Designing a minibinder against a nucleoside phosphorylase

The site on this Actinomycetes nucleoside phosphorylase poses a mixed chemical problem. A strand offers backbone hydrogen bonds, while the neighbouring helices present both greasy and charged side chains. One 73-residue binder has to accommodate them all.

Target: MFLEELIAMGARKLVAVGGAGTLVPELVLGHAVVVDSAVRDEGTSFHYLPPGRITEADPHGVDVLSRILDEAAVPYVVGRSWTTDAIYRETRTRVDRRRAEGCLVVEMEASAFIAVARYRADLGVRFAQLLLAADSLAGEAWEHRGWTTARQAREGLFQLAARAALAL

Starting binder: NKSLLKFSESHIIVDFPNPPKINIEAVLDAIGEAYRILMEEAEKSDDDDKDKIFRIVVKAGGEQILVILSVSN

Backbone model:
């Protein structure tokens, strides 16, 4: 998946939804995560932004997603992701470092998406990202919406992300 | 509004060629239908990453191009 290709096609309001591994079990169980920052443990973001460990998401995207989730009474946290291109190297030492940096979840795209969106902000690009803690998608935080399976929870959160994209 | 869907190899395009009548509910319904189609195709796969990356591109004649991405675990 290539954000640059979509932007070249004229896309300007972009929302990403995806699963993520949980780094802090007490904070993300039964919650969606609205990404407000990401640790850049991958190479792509360095082609777009100056060197640095962390990149910040567009606060407008965070605000829009948060509002949509609040209006839907969906439990969520706003937080940092660890973006890595080497998921099989999630050693205890690396996990401890990322948790100390405030990372709630781990996945493979967030810091690259943020970097591309920030690089293309002069074109009016807006970006938001919603992550789903994979091991908590069934039966609990979602039951009052009829989201009793992981698939139902993913579909429901996807439709809320669609509302957010329209509101960016 | 299945008639508004255009399929490519990597994404579904929802195209509203007459923008003055864009109804938010119709857009959300079309996006939901596109998502359900993509999920049905993913269920036919026995790959562990069934939540494959999808692209739903919404095009409105008024330049409002929306992209919703579903990123695999």
């Amino acid at each position: 998946m290539f954000l640059e290709e979509l932007i070249a096609m004229g896309a300007r309001k972009l929302v990403a939804v995806g699963g993520a591994g949980t780094l802090v079990p007490e904070l993300v169980l039964g919650h969606a995560v609205v990404v407000d920052s990401a640790v850049r443990d991958e190479g792509t973001s360095f082609h777009y932004l100056p060197p640095g460990r962390i990149t910040e998401a567009d606060p407008h995207g965070v605000d829009v997603l948060s509002r949509i989730l609040d209006e839907a009474a969906v439990p969520y946290v706003v937080g940092r992701s660890w973006t890595t291109d080497a998921i099989y190297r999630e050693t205890r030492t690396r996990v401890d470092r990322r948790r100390a940096e405030g990372c709630l979840v781990v996945e493979m795209e967030a810091s690259a998406f943020i970097a591309v969106a920030r690089y293309r902000a002069d074109l009016g690009v807006r970006f938001a990202q919603l992550l789903l803690a994979a091991d908590s998608l069934a039966g609990e935080a979602w039951e009052h919406r009829g989201w009793t399976t992981a698939r139902q929870a993913r579909e429901g959160l996807f439709q809320l992300a669609a509302r957010a994209a329209l509101a960016l | 509004n299945k008639s508004l869907l255009k399929f490519s190899e990597s994404h579904i395009i929802v195209d509203f060629p007459n923008p003055p009548k864009i109804n938010i509910e119709a857009v959300l319904d079309a996006i939901g239908e596109a998502y359900r189609i993509l999920m049905e195709e993913a269920e036919k796969s026995d790959d562990d990453d069934k939540d494959k990356i999808f692209r739903i591109v919404v095009k409105a004649g008024g330049e409002q191009i929306l992209v919703i991405l579903s990123v695999s675990n």

At the start, the binder's fourth strand pairs with the target's backbone at K13, V15 and V17, and its helix lies along the target helix carrying E155, F158 and L166. Every structure and outcome here is a computational prediction, with no experiment behind it. Each trial mutates the best design so far and is compared with it.

Trial 1. Problem: Would E41V strengthen how the binder grips the target? Solution: No, the predicted grip weakens. E41, on the binder's helix, makes no lasting target contact, and the valine variant cannot be placed on the target with confidence. The contacts offer no explanation, though valine's poor fit in helices may matter.

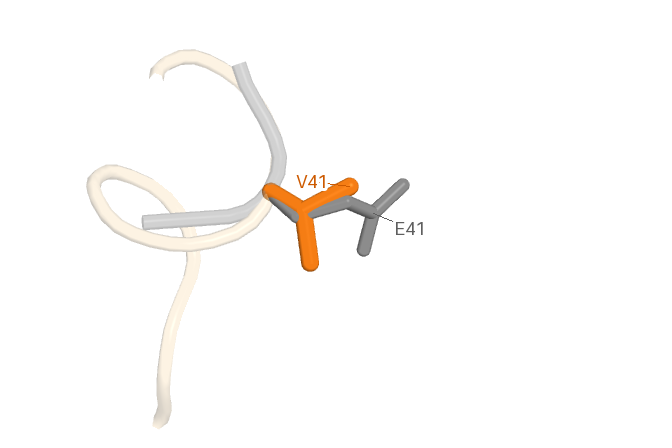
E41V, with the old side chain in gray and the new in orange; target residues, blue in these close-ups, are too distant to appear here. Each close-up shows one of several predicted models, with close polar atoms joined by dashes; only those that persist from model to model count as bonds in the text.

Trial 2. Problem: What happens to binding in the I68V variant? Solution: It likely goes down. I68, on the binder's fourth strand, rests against target F158 and A162. With valine, one carbon smaller, the model finds no reliable binding arrangement, which suggests that isoleucine's full bulk is needed here.

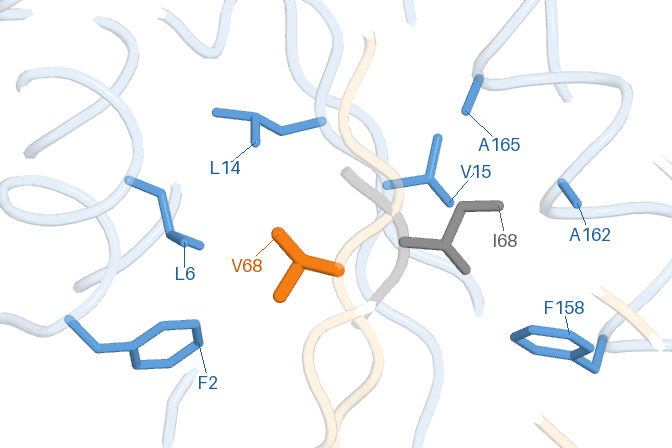
I68V among target residues including L14, V15, F158, A162 and A165.

Trial 3. Problem: Is G32M deleterious to binding? Solution: No, it is predicted to be advantageous. The helix glycine only grazes target Q159, whereas methionine lies against both F158 and Q159, plausibly filling empty space while steadying the helix. Binder V71 also gains a backbone hydrogen bond to target G19, although I31 leaves target A162. G32M is carried forward.

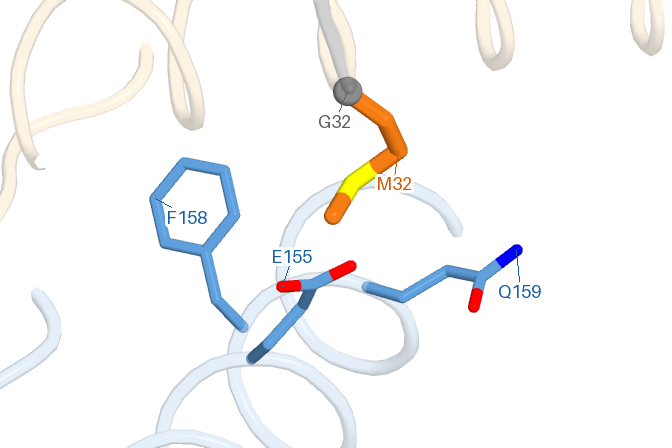
G32M beside target E155, F158 and Q159.

Trial 4. Problem: Any binding benefit from S70V? Solution: Yes, a predicted benefit. Serine on the fourth strand hardly reaches target V17 and F158, while valine settles against F158. A greasy, strand-friendly side chain probably suits that aromatic ring, enough to outweigh losses such as binder R55's salt bridge to target E5. S70V is kept.

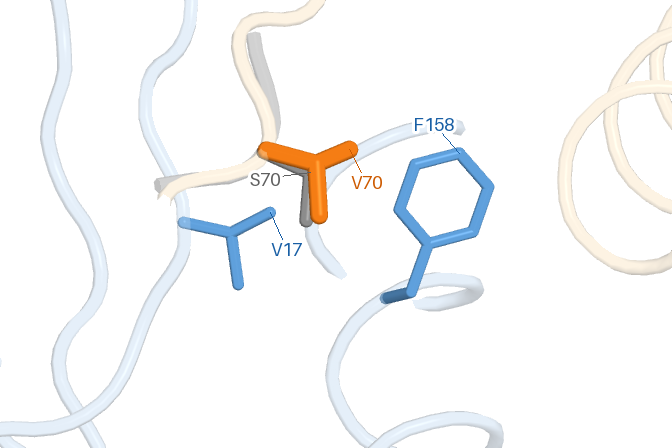
S70V with target V17 and F158.

Trial 5. Problem: Is the I53V+L69I variant a stronger binder? Solution: No, it is predicted to bind about as well. On the third strand, residue 53 touches target F2 either way. On the fourth, isoleucine keeps leucine's backbone bonds and its contacts with target F2, A16 and F113, and adds L6. These conservative swaps seem to preserve the fit, and neither is kept.

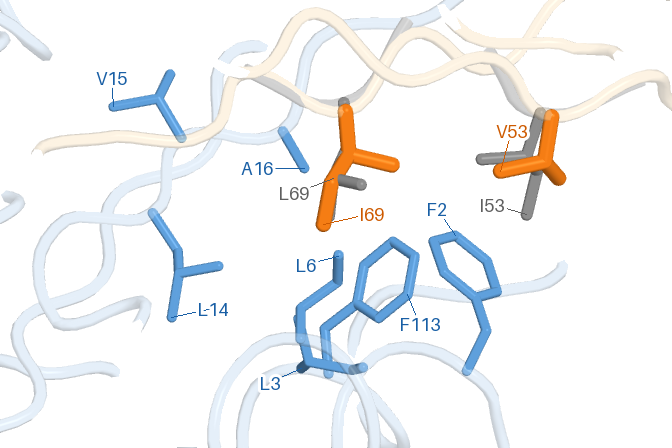
I53V+L69I near target F2, L6, A16 and F113.

Trial 6. Problem: Suppose someone swapped in M32Q+V71E. Would that be an upgrade for binding? Solution: No, a predicted downgrade. Glutamine keeps the contacts with target F158 and Q159 and hydrogen-bonds to the E155 backbone. On the fourth strand, glutamate bonds to the backbone of target G19, but puts a negative charge beside target E109, which valine simply leaned on. Repulsion is a plausible cause, though neither mutation is tested alone.

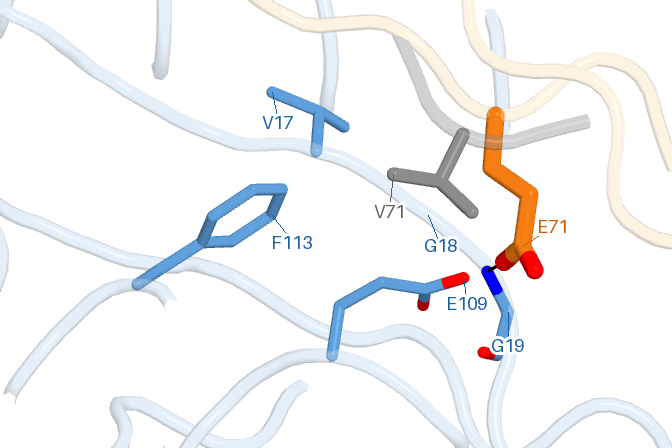
V71E near target V17, G19, E109 and F113.

Trial 7. Problem: Would L28K tighten the binder's grip? Solution: No, the modelled grip loosens. The helix leucine lies against target Q159 and R163. Lysine touches R163 and L166, but brings its positive charge close to the arginine's, and binder E25 loses its salt bridge to that same arginine. The charge clash probably accounts for the drop.

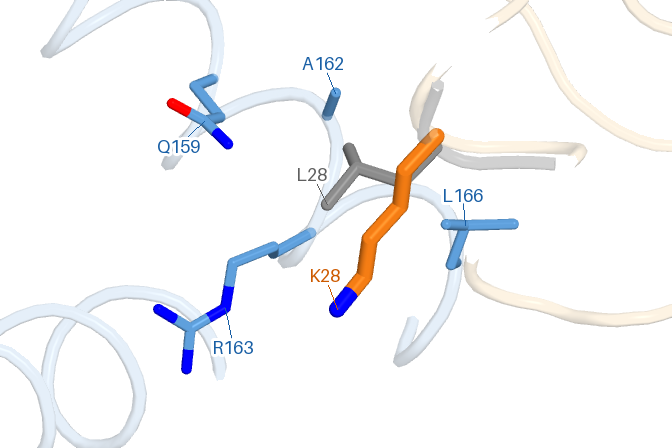
L28K facing target Q159, A162, R163 and L166.

Trial 8. Problem: What happens to binding in the M32Y variant? Solution: It likely stays put. Tyrosine keeps methionine's contact with target Q159 and hydrogen-bonds to E155, but gives up F158. The polar gain may offset the greasy loss, so this position seems to accept more than one large side chain. Methionine stays.

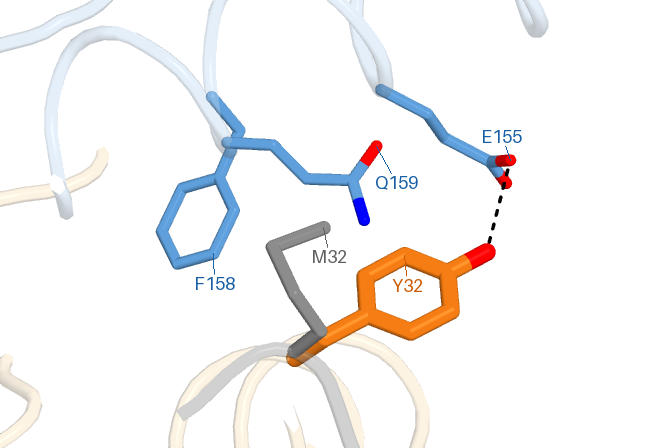
M32Y with target E155, F158 and Q159.

Trial 9. Problem: Is Y35R deleterious to binding? Solution: Yes, it is predicted to be deleterious. From the binder's helix, arginine touches target E155 and F158 just as tyrosine does, yet forms no salt bridge with the glutamate. Binder R36 also stops resting against E155. An uncharged side chain is probably a better cover for the F158 ring.

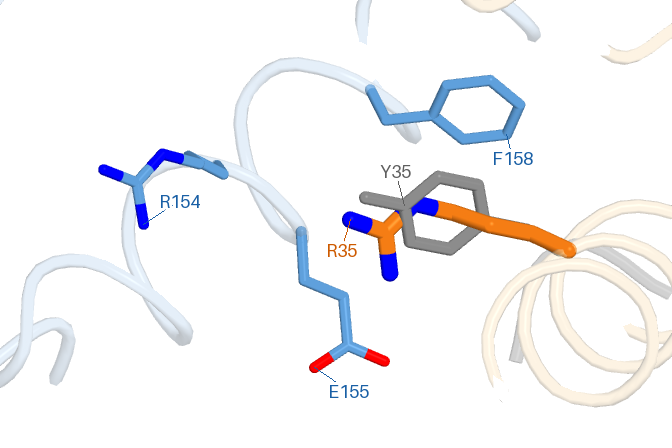
Y35R near target R154, E155 and F158.

Trial 10. Problem: Any binding benefit from L28V+I31A? Solution: None, the pair is a predicted liability. Valine at 28 retains target Q159 and R163, while alanine at 31 keeps F158 but no longer reaches L166. Binder E43's salt bridge to target R151 also disappears. Shrinking both helix residues may leave the surface underfilled, but their effects cannot be separated here.

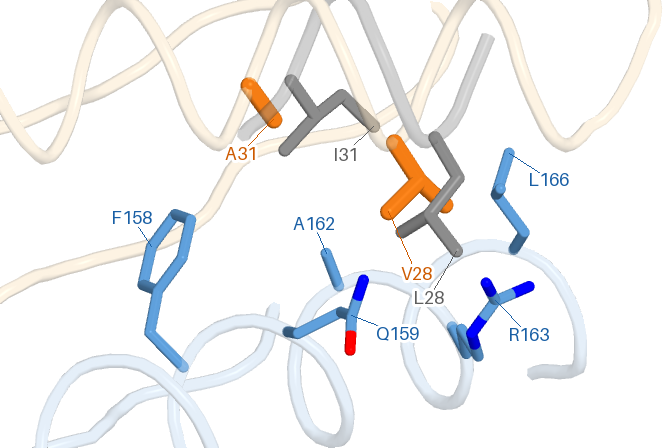
L28V+I31A opposite target F158, Q159, R163 and L166.

Trial 11. Problem: Is the I31V variant a stronger binder? Solution: No, it is predicted to be weaker. Isoleucine spans target F158 and L166, while valine, like the alanine before it, reaches only F158. Side-chain size appears to matter here. The missing L166 contact may not be the whole story, since M32Y also loses it without a penalty.

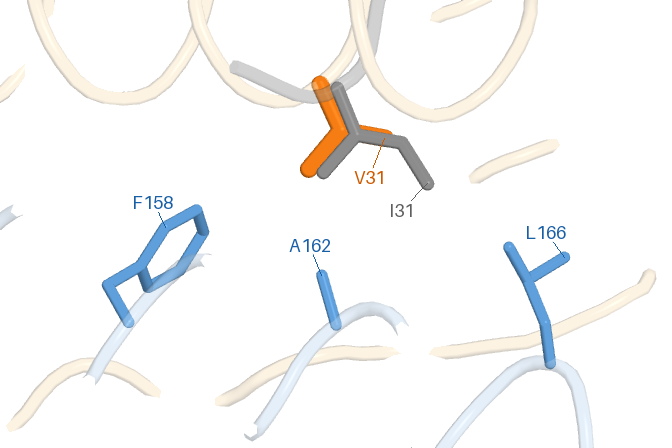
I31V with target F158, A162 and L166.

Trial 12. Problem: Suppose someone swapped in V57I+L66A. Would that be an upgrade? Solution: Yes, a predicted upgrade. On the third strand, isoleucine reaches target L6, where valine had no stable partner. On the fourth, alanine gives up leucine's contacts with target K13 and L166 and keeps A165. Binder Q64 now meets target G10 and A11, and L28 regains A162. Less bulk at 66 may let the binder settle closer, but the credit belongs to the pair, and both are carried forward.

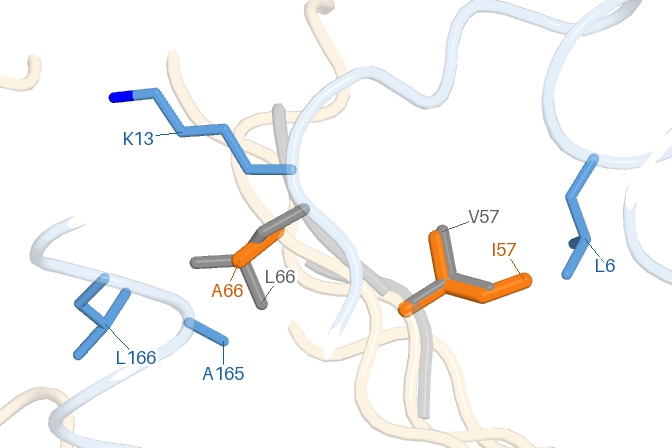
V57I+L66A near target L6, K13, A165 and L166.

Trial 13. Problem: Would L4I+V70T strengthen the grip? Solution: No, it weakens the predicted grip. Residue 4, on the first strand, has no consistent target contact in either form. Threonine at 70 still touches target F158, but replaces a methyl with a hydroxyl, and binder L69 shifts off target F113. A preference for nonpolar chemistry at 70 would fit the serine result too, although L4I could contribute.

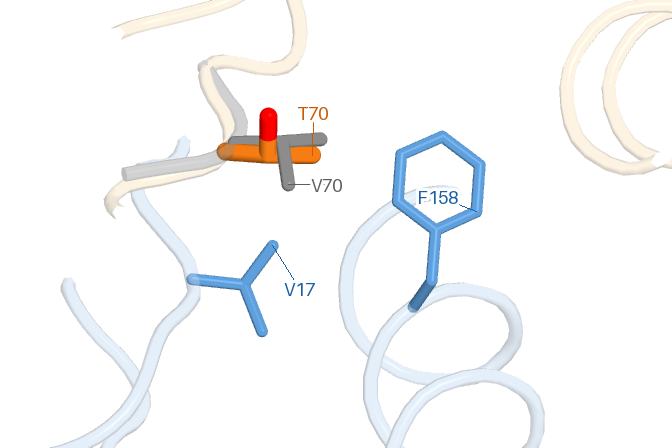
V70T beside target V17 and F158.

Trial 14. Problem: What happens to binding in the H11T+Q64V variant? Solution: It likely goes up. Binder residue 11, on the second strand, has no regular target partner before or after. On the fourth strand, valine keeps glutamine's contact with target A11 but loses G10 and a hydrogen bond to the A11 backbone. Binder I31 gains target A162, and L69 gains L3. The contacts only partly explain the result; both new residues favor strands and may firm up the binder's sheet. Both are kept.

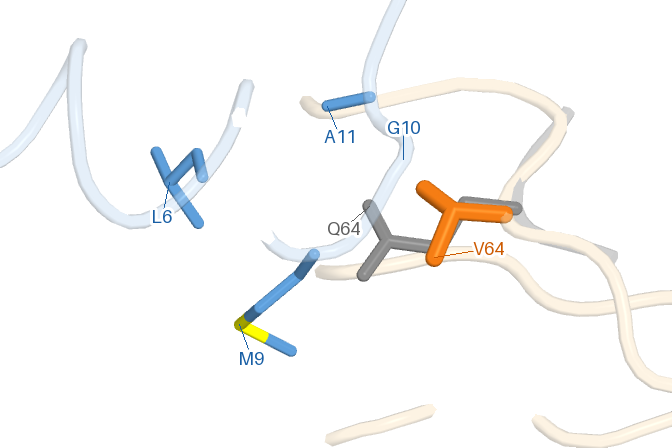
Q64V near target L6, M9, G10 and A11.

Trial 15. Problem: Is Y35I+R36H deleterious to binding? Solution: No, it is predicted to be neutral. Isoleucine keeps target F158 and lets go of E155, while histidine replaces arginine's salt bridge to E155 with a hydrogen bond. Binder M39 picks up F158 as I31 and I56 lose it. In this combination, the helix seems to need neither the ring at 35 nor the charge at 36. The pair is not adopted.

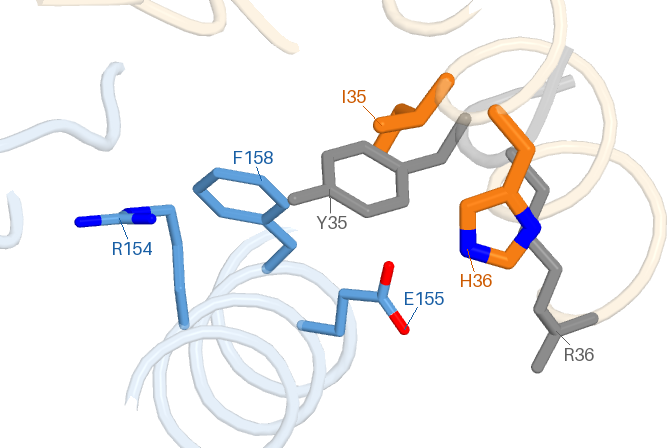
Y35I+R36H alongside target R154, E155 and F158.

Trial 16. Problem: Any binding benefit from L69I alone? Solution: No predicted benefit, and no harm. Isoleucine trades target F113 for L6 while keeping F2, L3, A16 and the backbone bonds to V15 and V17. This greasy patch apparently accepts either isomer, and leucine stays.

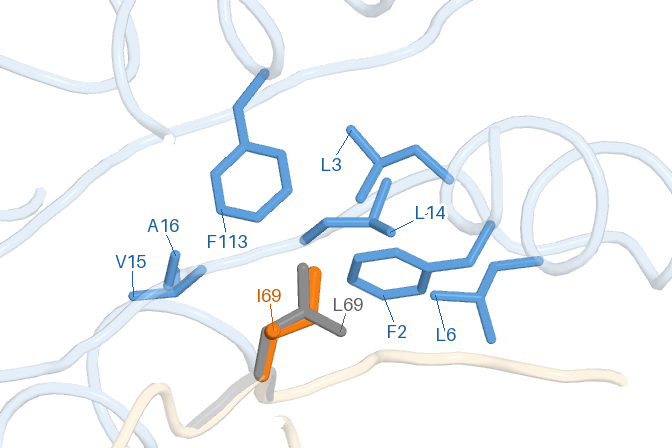
L69I among target F2, L3, L6, A16 and F113.

Trial 17. Problem: Is the I24D+L69I variant a stronger binder? Solution: No, its modelled binding is about the same. Isoleucine at 24, on the helix, rests on target L166, which aspartate only brushes. Residue 69 keeps its backbone bonds, gains target L6 and loses F2 and F113. Since L69I alone is neutral, position 24 probably contributes little. Neither mutation is kept.

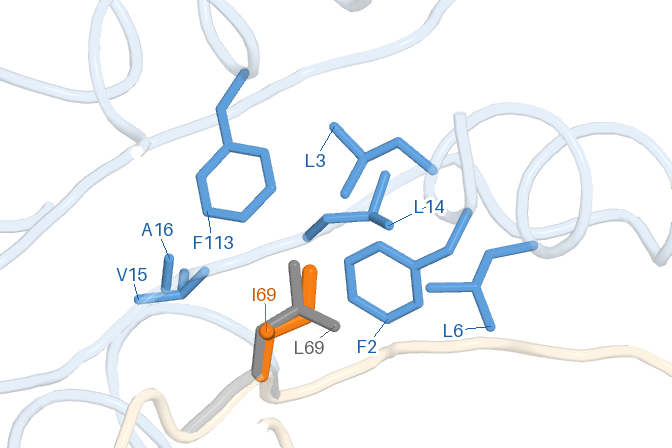
L69I with target L3, L6, A16 and F113.

The best design overall comes from trial 14 and carries H11T+G32M+V57I+Q64V+L66A+S70V. Its predicted binding is far better than the starting binder's, and its interface is modelled with confidence.

Final binder: NKSLLKFSESTIIVDFPNPPKINIEAVLDAIMEAYRILMEEAEKSDDDDKDKIFRIIVKAGGEVIAVILVVSN

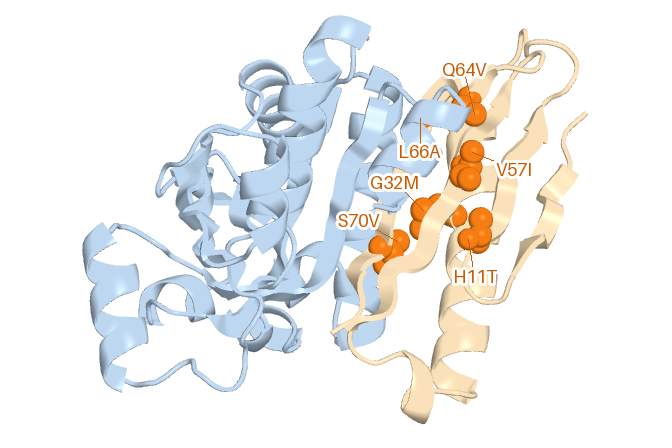
The final complex, with the target in pale blue, the binder in pale orange and side chains that differ from the start as orange spheres.

So what does this target want? The predictions favor a strand pairing surrounded by well-fitted nonpolar side chains. Binder V67, L69 and V71 hydrogen-bond to the backbone of target K13, V15 and V17. Target F158 is the hub, covered by binder I31, M32, Y35, I56, I68 and V70. The models prefer isoleucine to valine at 31 and 68, a large side chain such as methionine or tyrosine at 32, an uncharged one at 35 and valine at 70. Position 69 takes leucine or isoleucine. Isoleucine at 57 with alanine at 66 is favored as a pair, as is threonine at 11 with valine at 64.

Binder E25, R36 and E40 form salt bridges with target R163, E155 and R151, though the one from R36 looks replaceable. The predictions argue against lysine at 28 beside target R163, arginine at 35 and, less certainly, glutamate at 71 beside target E109 or a hydroxyl at 70. They also disfavor valine at 41, a reminder that a position can matter without touching the target.